The target was acireductone dioxygenase.

Target sequence: MASVQIFNDEITTDDLPKIRLFLENQGIAFGTFTSNEVVKKLIVERSPSEEARKVMIEQFPSEIARFSQKSGYRADVVCFYPELSHLEFILNKFGSIHYHFEHEFWYFIDGAARFGFCGKEGTKFEVTVNAGEFLQVPEGIWQWFSLTPEKVMKAIRFFYTDHLVQPRMPVIL

Starting nanobody, numbered sequentially along the chain: QVQLVESGGGLVQAGGSLRLSCAASGSIDLFLLMGWYRQAPGKQRELVAAIHDNGRLNYADSVKGRFTLSRDNAKNTVYLQMNSLKPEDTAVYYCNVLIYARYWGQGTQVTVSS

A model of the two together, with the target as the first chain:
Amino acid sequence: MASVQIFNDEITTDDLPKIRLFLENQGIAFGTFTSNEVVKKLIVERSPSEEARKVMIEQFPSEIARFSQKSGYRADVVCFYPELSHLEFILNKFGSIHYHFEHEFWYFIDGAARFGFCGKEGTKFEVTVNAGEFLQVPEGIWQWFSLTPEKVMKAIRFFYTDHLVQPRMPVIL
Amino acid sequence: QVQLVESGGGLVQAGGSLRLSCAASGSIDLFLLMGWYRQAPGKQRELVAAIHDNGRLNYADSVKGRFTLSRDNAKNTVYLQMNSLKPEDTAVYYCNVLIYARYWGQGTQVTVSS
Repeated sequence: MASVQIFNDEITTDDLPKIRLFLENQGIAFGTFTSNEVVKKLIVERSPSEEARKVMIEQFPSEIARFSQKSGYRADVVCFYPELSHLEFILNKFGSIHYHFEHEFWYFIDGAARFGFCGKEGTKFEVTVNAGEFLQVPEGIWQWFSLTPEKVMKAIRFFYTDHLVQPRMPVIL
Repeated sequence: QVQLVESGGGLVQAGGSLRLSCAASGSIDLFLLMGWYRQAPGKQRELVAAIHDNGRLNYADSVKGRFTLSRDNAKNTVYLQMNSLKPEDTAVYYCNVLIYARYWGQGTQVTVSS
């Protein structure tokens, strides 16, 4: 079940209507989706095969149609688990503050992830999202990624290449 | 739209008491926090006391034991009882409600003379 922590005020909430309303005010779409039985049957402990990943992505025809109208479209299945080779290197890369020139859609299918944001009026917050939930992250919002202690997360991601920016100097949060 | 109406500020001698009120109008059904902040001249705005949507109370260390935050749920009103006031409590006190965005009152001046 999702949660939001607002650091400025030491607030934590797991009330989904409050989470949705807060995130929407920050330009972040959040919600739940109906379980897809094809996707669920393809989830494995580690990484699905390339063929399984393709089948998983194909279960999201609306997102494919929406994103494929613009050049640079990509879709993938992001898989993290504790034994993944180079996991800490990958987490350090995504854990650094960055933003994208284009929006991204994330559908979480296994485990959990944390997305930190620096949003409107200097509001600093973190969203923990779980399997069965989605995020749409807008272009231009400063963000960082991390995992829960279990270090398990699988998600289907729709995005665009060549649109990630990392700061040349540290951003103070 | 949420509107906040503050009252109760003023001038008081050190050691005295004041009671601030903040009445909220409009929909606050999904509030996350209600409370009081203050800003003294030349300083940044700081938390004084807040009540969270789960009933948890939070006080700044500088006011613990002297200030008491309470809420009248039926009136959507929060109160700040300020006892044993000190000159360093002199500030503009702002009511704050956090829902999806922050709403602030107009501010009420509290002046504590030595």

All structures and binding effects here were computed rather than measured, and may be mistaken.

## Trial 1: Y100->M

The Y100->M variant lost predicted binding strength against the running best, at this point the starting design. In the binder's CDR3 loop, Y100 had rested against target helix residues L21 and N25, with its backbone hydrogen-bonded to N25. Flexible methionine may have covered that surface less well than a ring, but the variant could not be placed reliably.

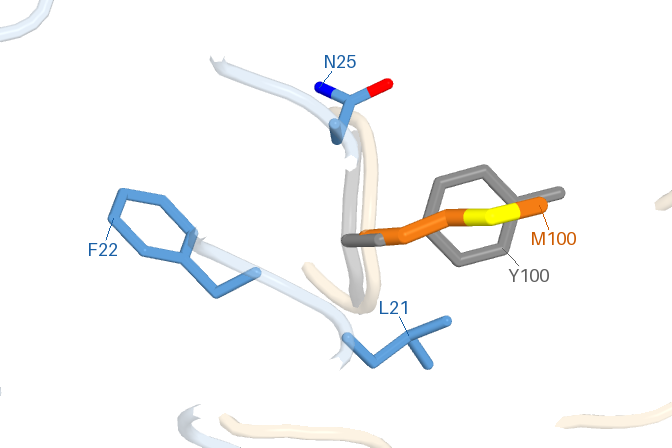
Y100->M is shown with the old side chain in gray, the new one in orange, and target L21, F22 and N25 in blue. The close-ups each come from a single predicted structure, whose polar contacts are dashed; some don't hold up in repeat predictions, and the text doesn't count them.

## Trial 2: L32->F and R56->L

When L32->F and R56->L were introduced, the modelled complex was weaker. In CDR1, L32 had nestled against target I11, T13 and K18, while R56 in CDR2 hydrogen-bonded to the backbone of target E10. Crowding by phenylalanine or loss of that bond could have been responsible, though no dependable pose emerged.

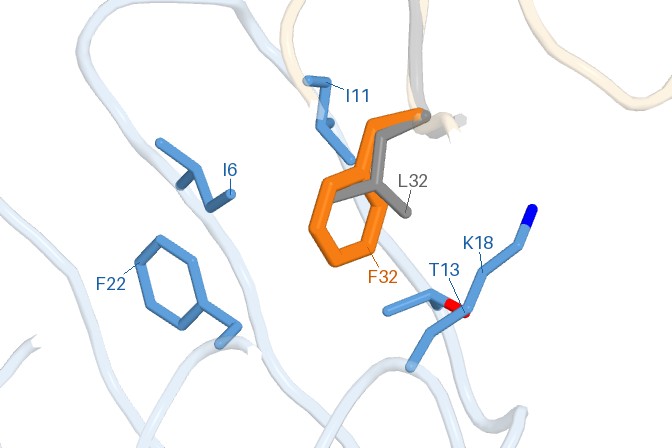
L32->F is shown with target I6, I11, T13, K18 and F22.

## Trial 3: I99->L

Calculations indicated that I99->L was roughly neutral toward complex formation, and it was not kept. I99 in CDR3 had only grazed target L21 and F22, and leucine grazed F22 alone. Exchanging similar hydrophobic side chains at such a marginal contact probably altered little.

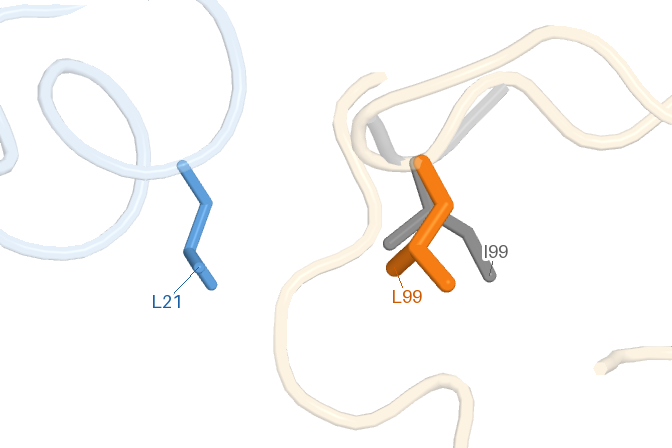
I99->L is shown with target L21.

## Trial 4: H52->R and Y100->L

Predicted engagement of the target by the variant with H52->R and Y100->L waned sharply. H52 in CDR2 had lightly brushed target D9, E10 and I11. Arginine might seem suited to those acidic neighbors, but it came with the loss of the binder's Y100 ring. Without a reliable pose, neither change could be singled out.

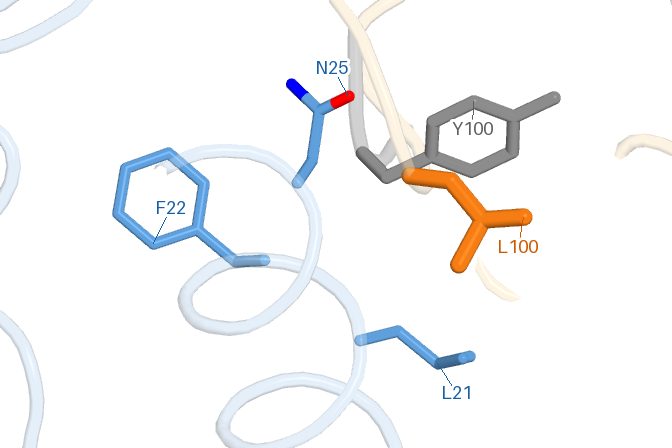
Y100->L is shown with target L21, F22 and N25.

## Trial 5: D53->E and R102->K

With D53->E and R102->K, computed binding came out far weaker than for the running best. D53 in CDR2 had formed a salt bridge with target K18, as had R102 in CDR3 with target D9. Both changes preserved charge, so altered reach or shape may have mattered, but the new contacts were uncertain.

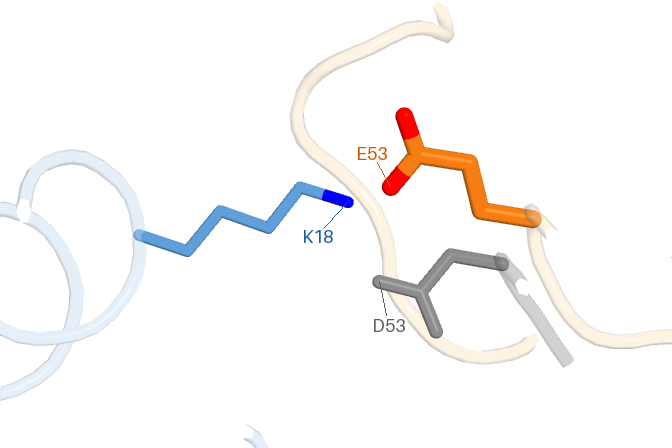
D53->E is shown with target K18, with the variant overlaid on the earlier design's pose.

## Trial 6: I99->L and R102->K

The takeaway for I99->L with R102->K was that predicted binding deteriorated greatly. Because I99->L alone had been about neutral, suspicion fell on the lysine or the combination. Arginine's broad guanidinium group may have held target D9 better in this design, though there was no trustworthy pose to check.

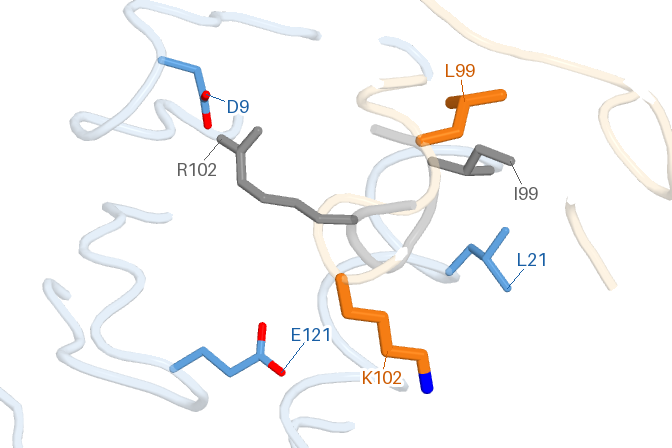
I99->L and R102->K are overlaid on the earlier design's pose, with target D9, L21 and E121.

## Trial 7: L30->Y and Y100->I

The modelled interaction of the variant with L30->Y and Y100->I lost much strength against the running best. L30 in CDR1 had leaned on target K18 and L21, on the same helix that binder Y100 touched. Reshaping both side chains may have spoiled that fit, but the variant's placement was unresolved.

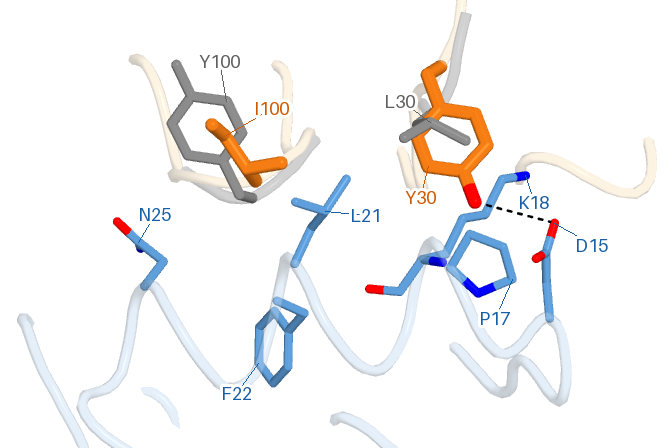
L30->Y and Y100->I are shown with target D15, P17, K18, L21, F22 and N25.

## Trial 8: L98->S

When L98->S was introduced, the predicted complex was weaker. L98 in CDR3 had only just reached target I6, D9 and I11. The serine variant gave no clear pose, but a small polar side chain plausibly offered the two isoleucines even less cover.

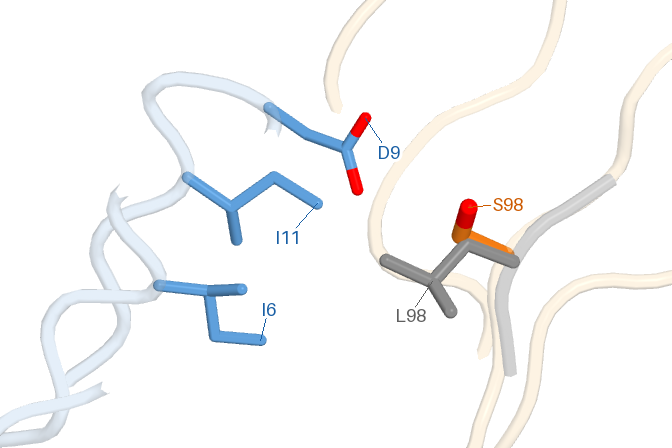
L98->S is shown with target I6, D9 and I11.

## Trial 9: H52->Y and N58->K

Calculations indicated that H52->Y with N58->K favored complex formation, and this variant became the running best. Both CDR2 positions had made only glancing contacts. Now Y52 hydrogen-bonded to the backbone of target D9 and lay against target I11, while K58 formed a salt bridge with target E10, which neutral asparagine could not do. Either change or both could have supplied the gain.

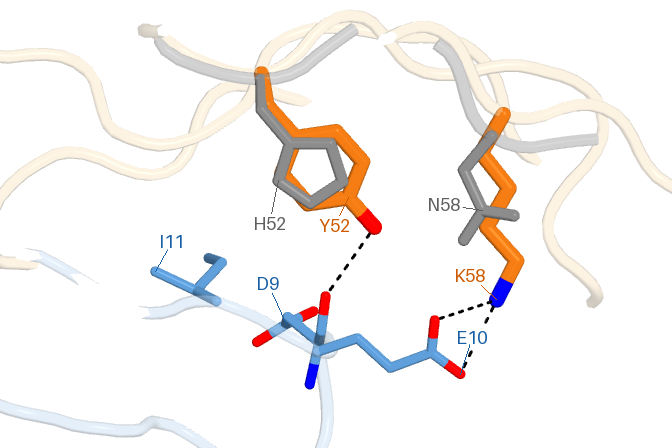
H52->Y and N58->K are shown with target D9, E10 and I11.

## Trial 10: L32->S and Y100->S

Modelled engagement of the target waned with L32->S and Y100->S. Binder S32 still touched target I11 but no longer reached T13 or K18. Binder S100 retained target L21 and the backbone hydrogen bond to N25, but lost the packing against N25. Binder L30 also lost contact with target L21, so thinner packing overall was the likely cost.

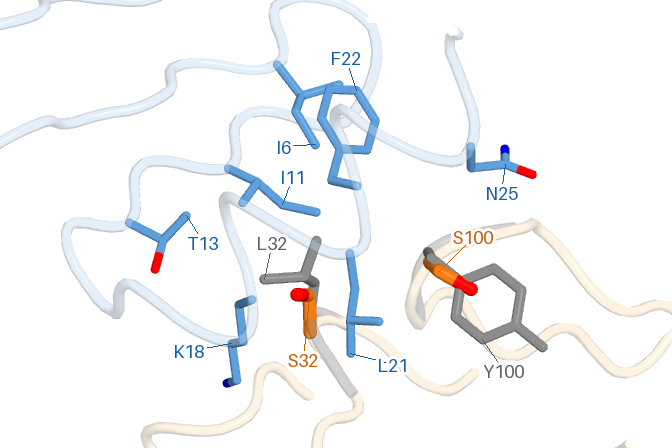
Y100->S and L32->S are shown with target I6, I11, T13, K18, L21, F22 and N25.

## Trial 11: F31->W and L98->Y

With F31->W and L98->Y, predicted binding came out far stronger than for the running best, and both changes were carried forward. In CDR1, W31 kept the backbone hydrogen bond to target K18. Binder Y98 packed against target I6, D9, I11 and F22, where leucine had hardly made contact. Elsewhere, binder Y52 gained packing against target E10, and binder Y100 lost its backbone bond to target N25. Better filling by the Y98 ring was the most visible explanation, although W31 may also have contributed.

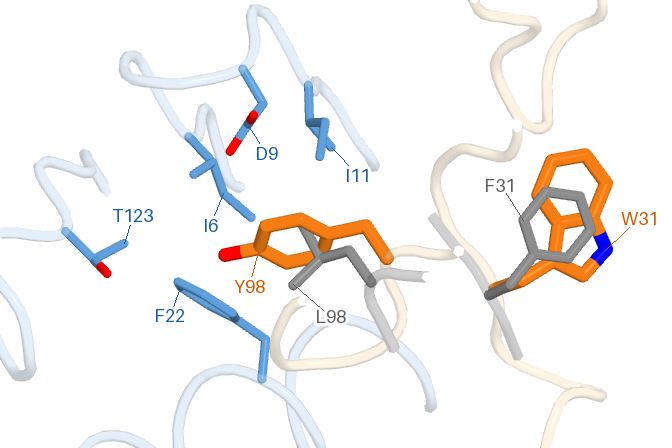
L98->Y and F31->W are shown with target I6, D9, I11, F22 and T123.

## Trial 12: D53->W and R102->H

For D53->W with R102->H, the upshot was that predicted binding held about steady, and neither was kept. Binder W53 traded the salt bridge with target K18 for packing against T13 and K18 and a hydrogen bond to the T12 backbone. Binder H102 met target D9 with a hydrogen bond in place of a salt bridge, and binder Y100 gained contact with target F22. The added contacts may have offset the lost charge pairs.

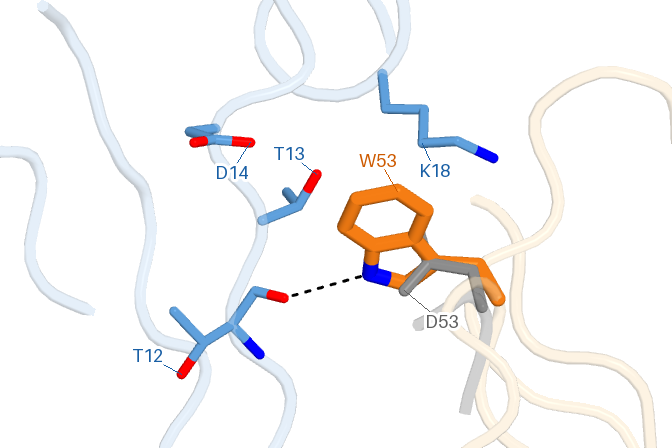
D53->W is shown with target T12, T13, D14 and K18.

## Trial 13: R102->K

The computed interaction of the R102->K variant gained strength over the running best, and the change was kept. Lysine formed a salt bridge with target D9 just as arginine had, so the contacts did not explain the gain. The same change had accompanied large losses in trials 5 and 6, suggesting that its effect depended on the surrounding binder residues.

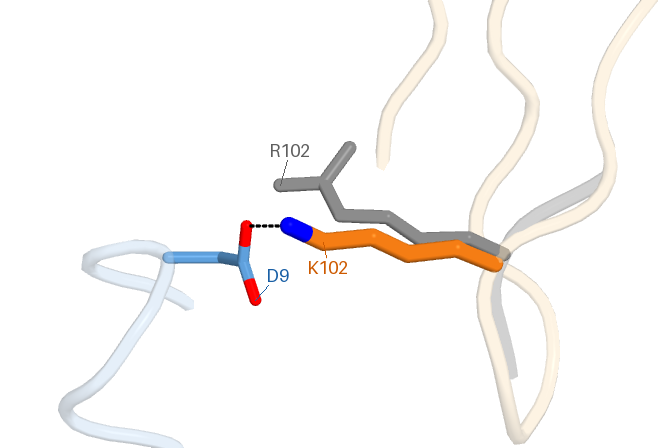
R102->K is shown with target D9.

## Trial 14: L30->Y and Y52->H

When L30->Y and Y52->H were introduced, the modelled complex was far weaker. Binder Y30 touched target P17, K18 and L21, as leucine did in the running best. Binder H52 kept target I11 but lost the bond to the D9 backbone and the packing against E10. Binder R56 also lost a salt bridge it had by then formed with target E10. These losses pointed toward position 52 without clearing Y30.

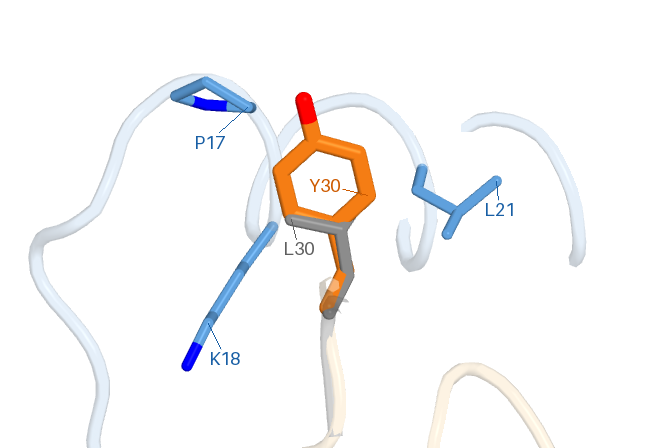
L30->Y is shown with target P17, K18 and L21.

## Trial 15: L33->M

Calculations indicated that L33->M was about neutral toward complex formation, so leucine stayed. Both side chains at this CDR1 position lay against target I11, which apparently accepted either hydrophobic partner.

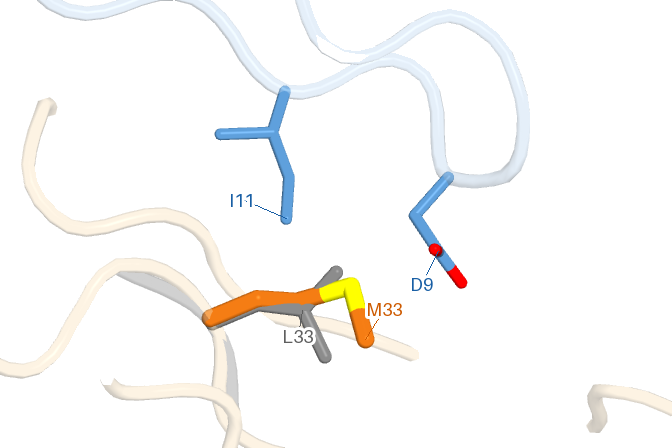
L33->M is shown with target D9 and I11.

## Trial 16: L30->I and Y100->S

Predicted engagement by the variant with L30->I and Y100->S waned. Binder I30, branched closer to the backbone than leucine, kept target K18 and L21 but lost P17. Binder S100 still touched target L21 and N25 and regained the backbone hydrogen bond to N25. That bond apparently did not make up for the lost ring, the lost P17 contact, or both.

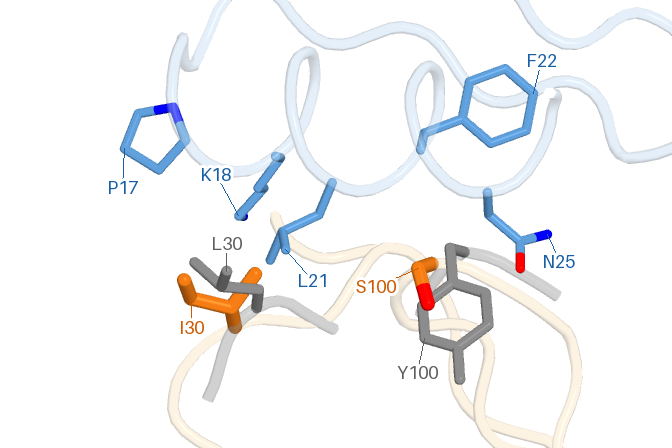
Y100->S and L30->I are shown with target P17, K18, L21, F22 and N25.

## Trial 17: Y52->H and Y100->N

With Y52->H and Y100->N, computed binding came out weaker than for the running best. Binder H52 again gave up the bond to the target D9 backbone and the packing against E10. Binder N100 kept target L21 and N25 and added a backbone hydrogen bond to N25. The contacts thus implicated position 52, though the changes were not separated.

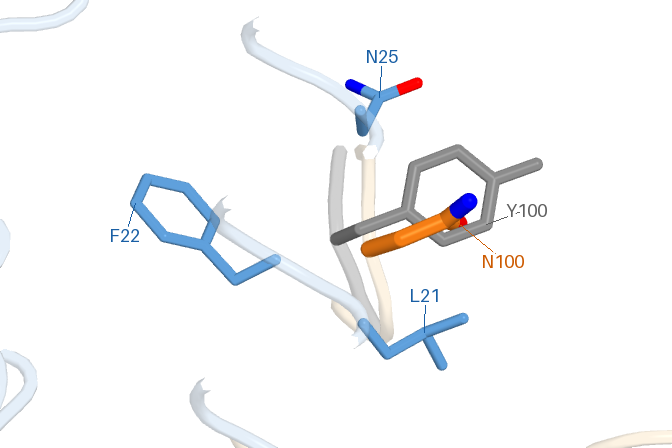
Y100->N is shown with target L21, F22 and N25.

## Trial 18: D53->S and Y98->L

The takeaway for D53->S with Y98->L was that predicted binding deteriorated severely. The changes removed the charge that paired with target K18 and the ring that covered target I6, D9 and I11. Either loss could have mattered, and the variant had no credible pose.

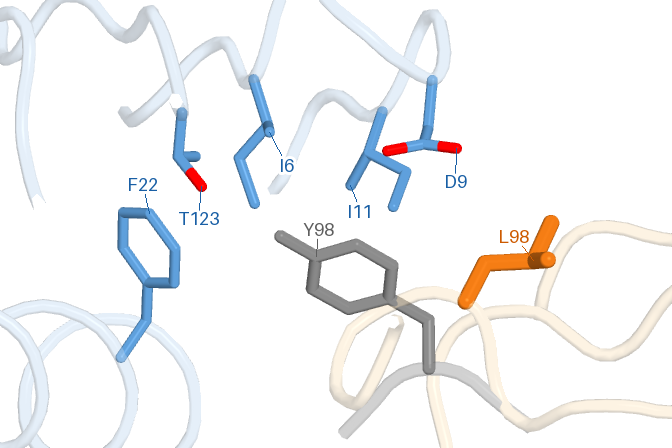
Y98->L is overlaid on the earlier design's pose, with target I6, D9, I11, F22 and T123.

## The resulting design

The overall best came from trial 13 and was predicted to bind far more strongly than the start. It carried F31->W, H52->Y, N58->K, L98->Y and R102->K.

Final sequence: QVQLVESGGGLVQAGGSLRLSCAASGSIDLWLLMGWYRQAPGKQRELVAAIYDNGRLKYADSVKGRFTLSRDNAKNTVYLQMNSLKPEDTAVYYCNVYIYAKYWGQGTQVTVSS

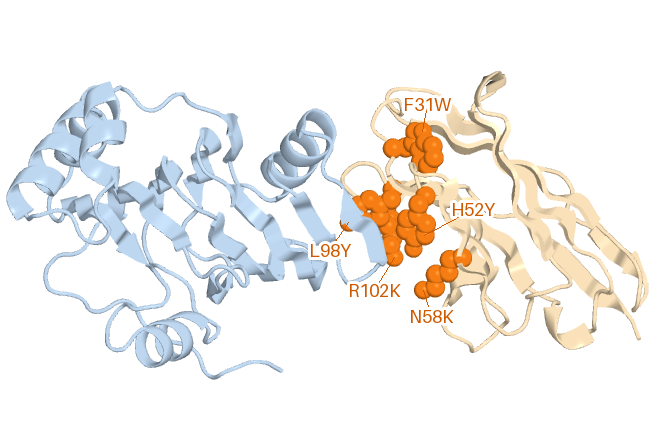
The whole final complex is shown with the target in pale blue, the binder in pale orange, and side chains that differ from the start as orange spheres.

## What the target wanted

The predictions favored positive charges and hydrogen-bond donors around target D9 and E10. Binder K102 and framework Y37 met D9, binder R56 and K58 met E10, and binder Y52 bonded to the D9 backbone. They also favored designs with tyrosines at 52 and 98, which joined binder L32 and L33 in covering target I11, with Y98 reaching target I6 as well.

Along the target helix, the favored design used leucine at 30 and tyrosine at 100 to cover L21 and its neighbors. It held target K18 through D53 and the backbone of W31. Similar hydrophobic residues were tolerated at binder positions 33 and 99, as was tryptophan at 53 alongside histidine at 102.

The predictions argued against shrinking the binder's side chains at 52 and 98. Every variant replacing L30, L32 or Y100 also fared worse, although only Y100 was changed alone. Even a change that preserved charge, R102->K, fared differently between designs, so such changes were worth trying again once the interface around them had changed.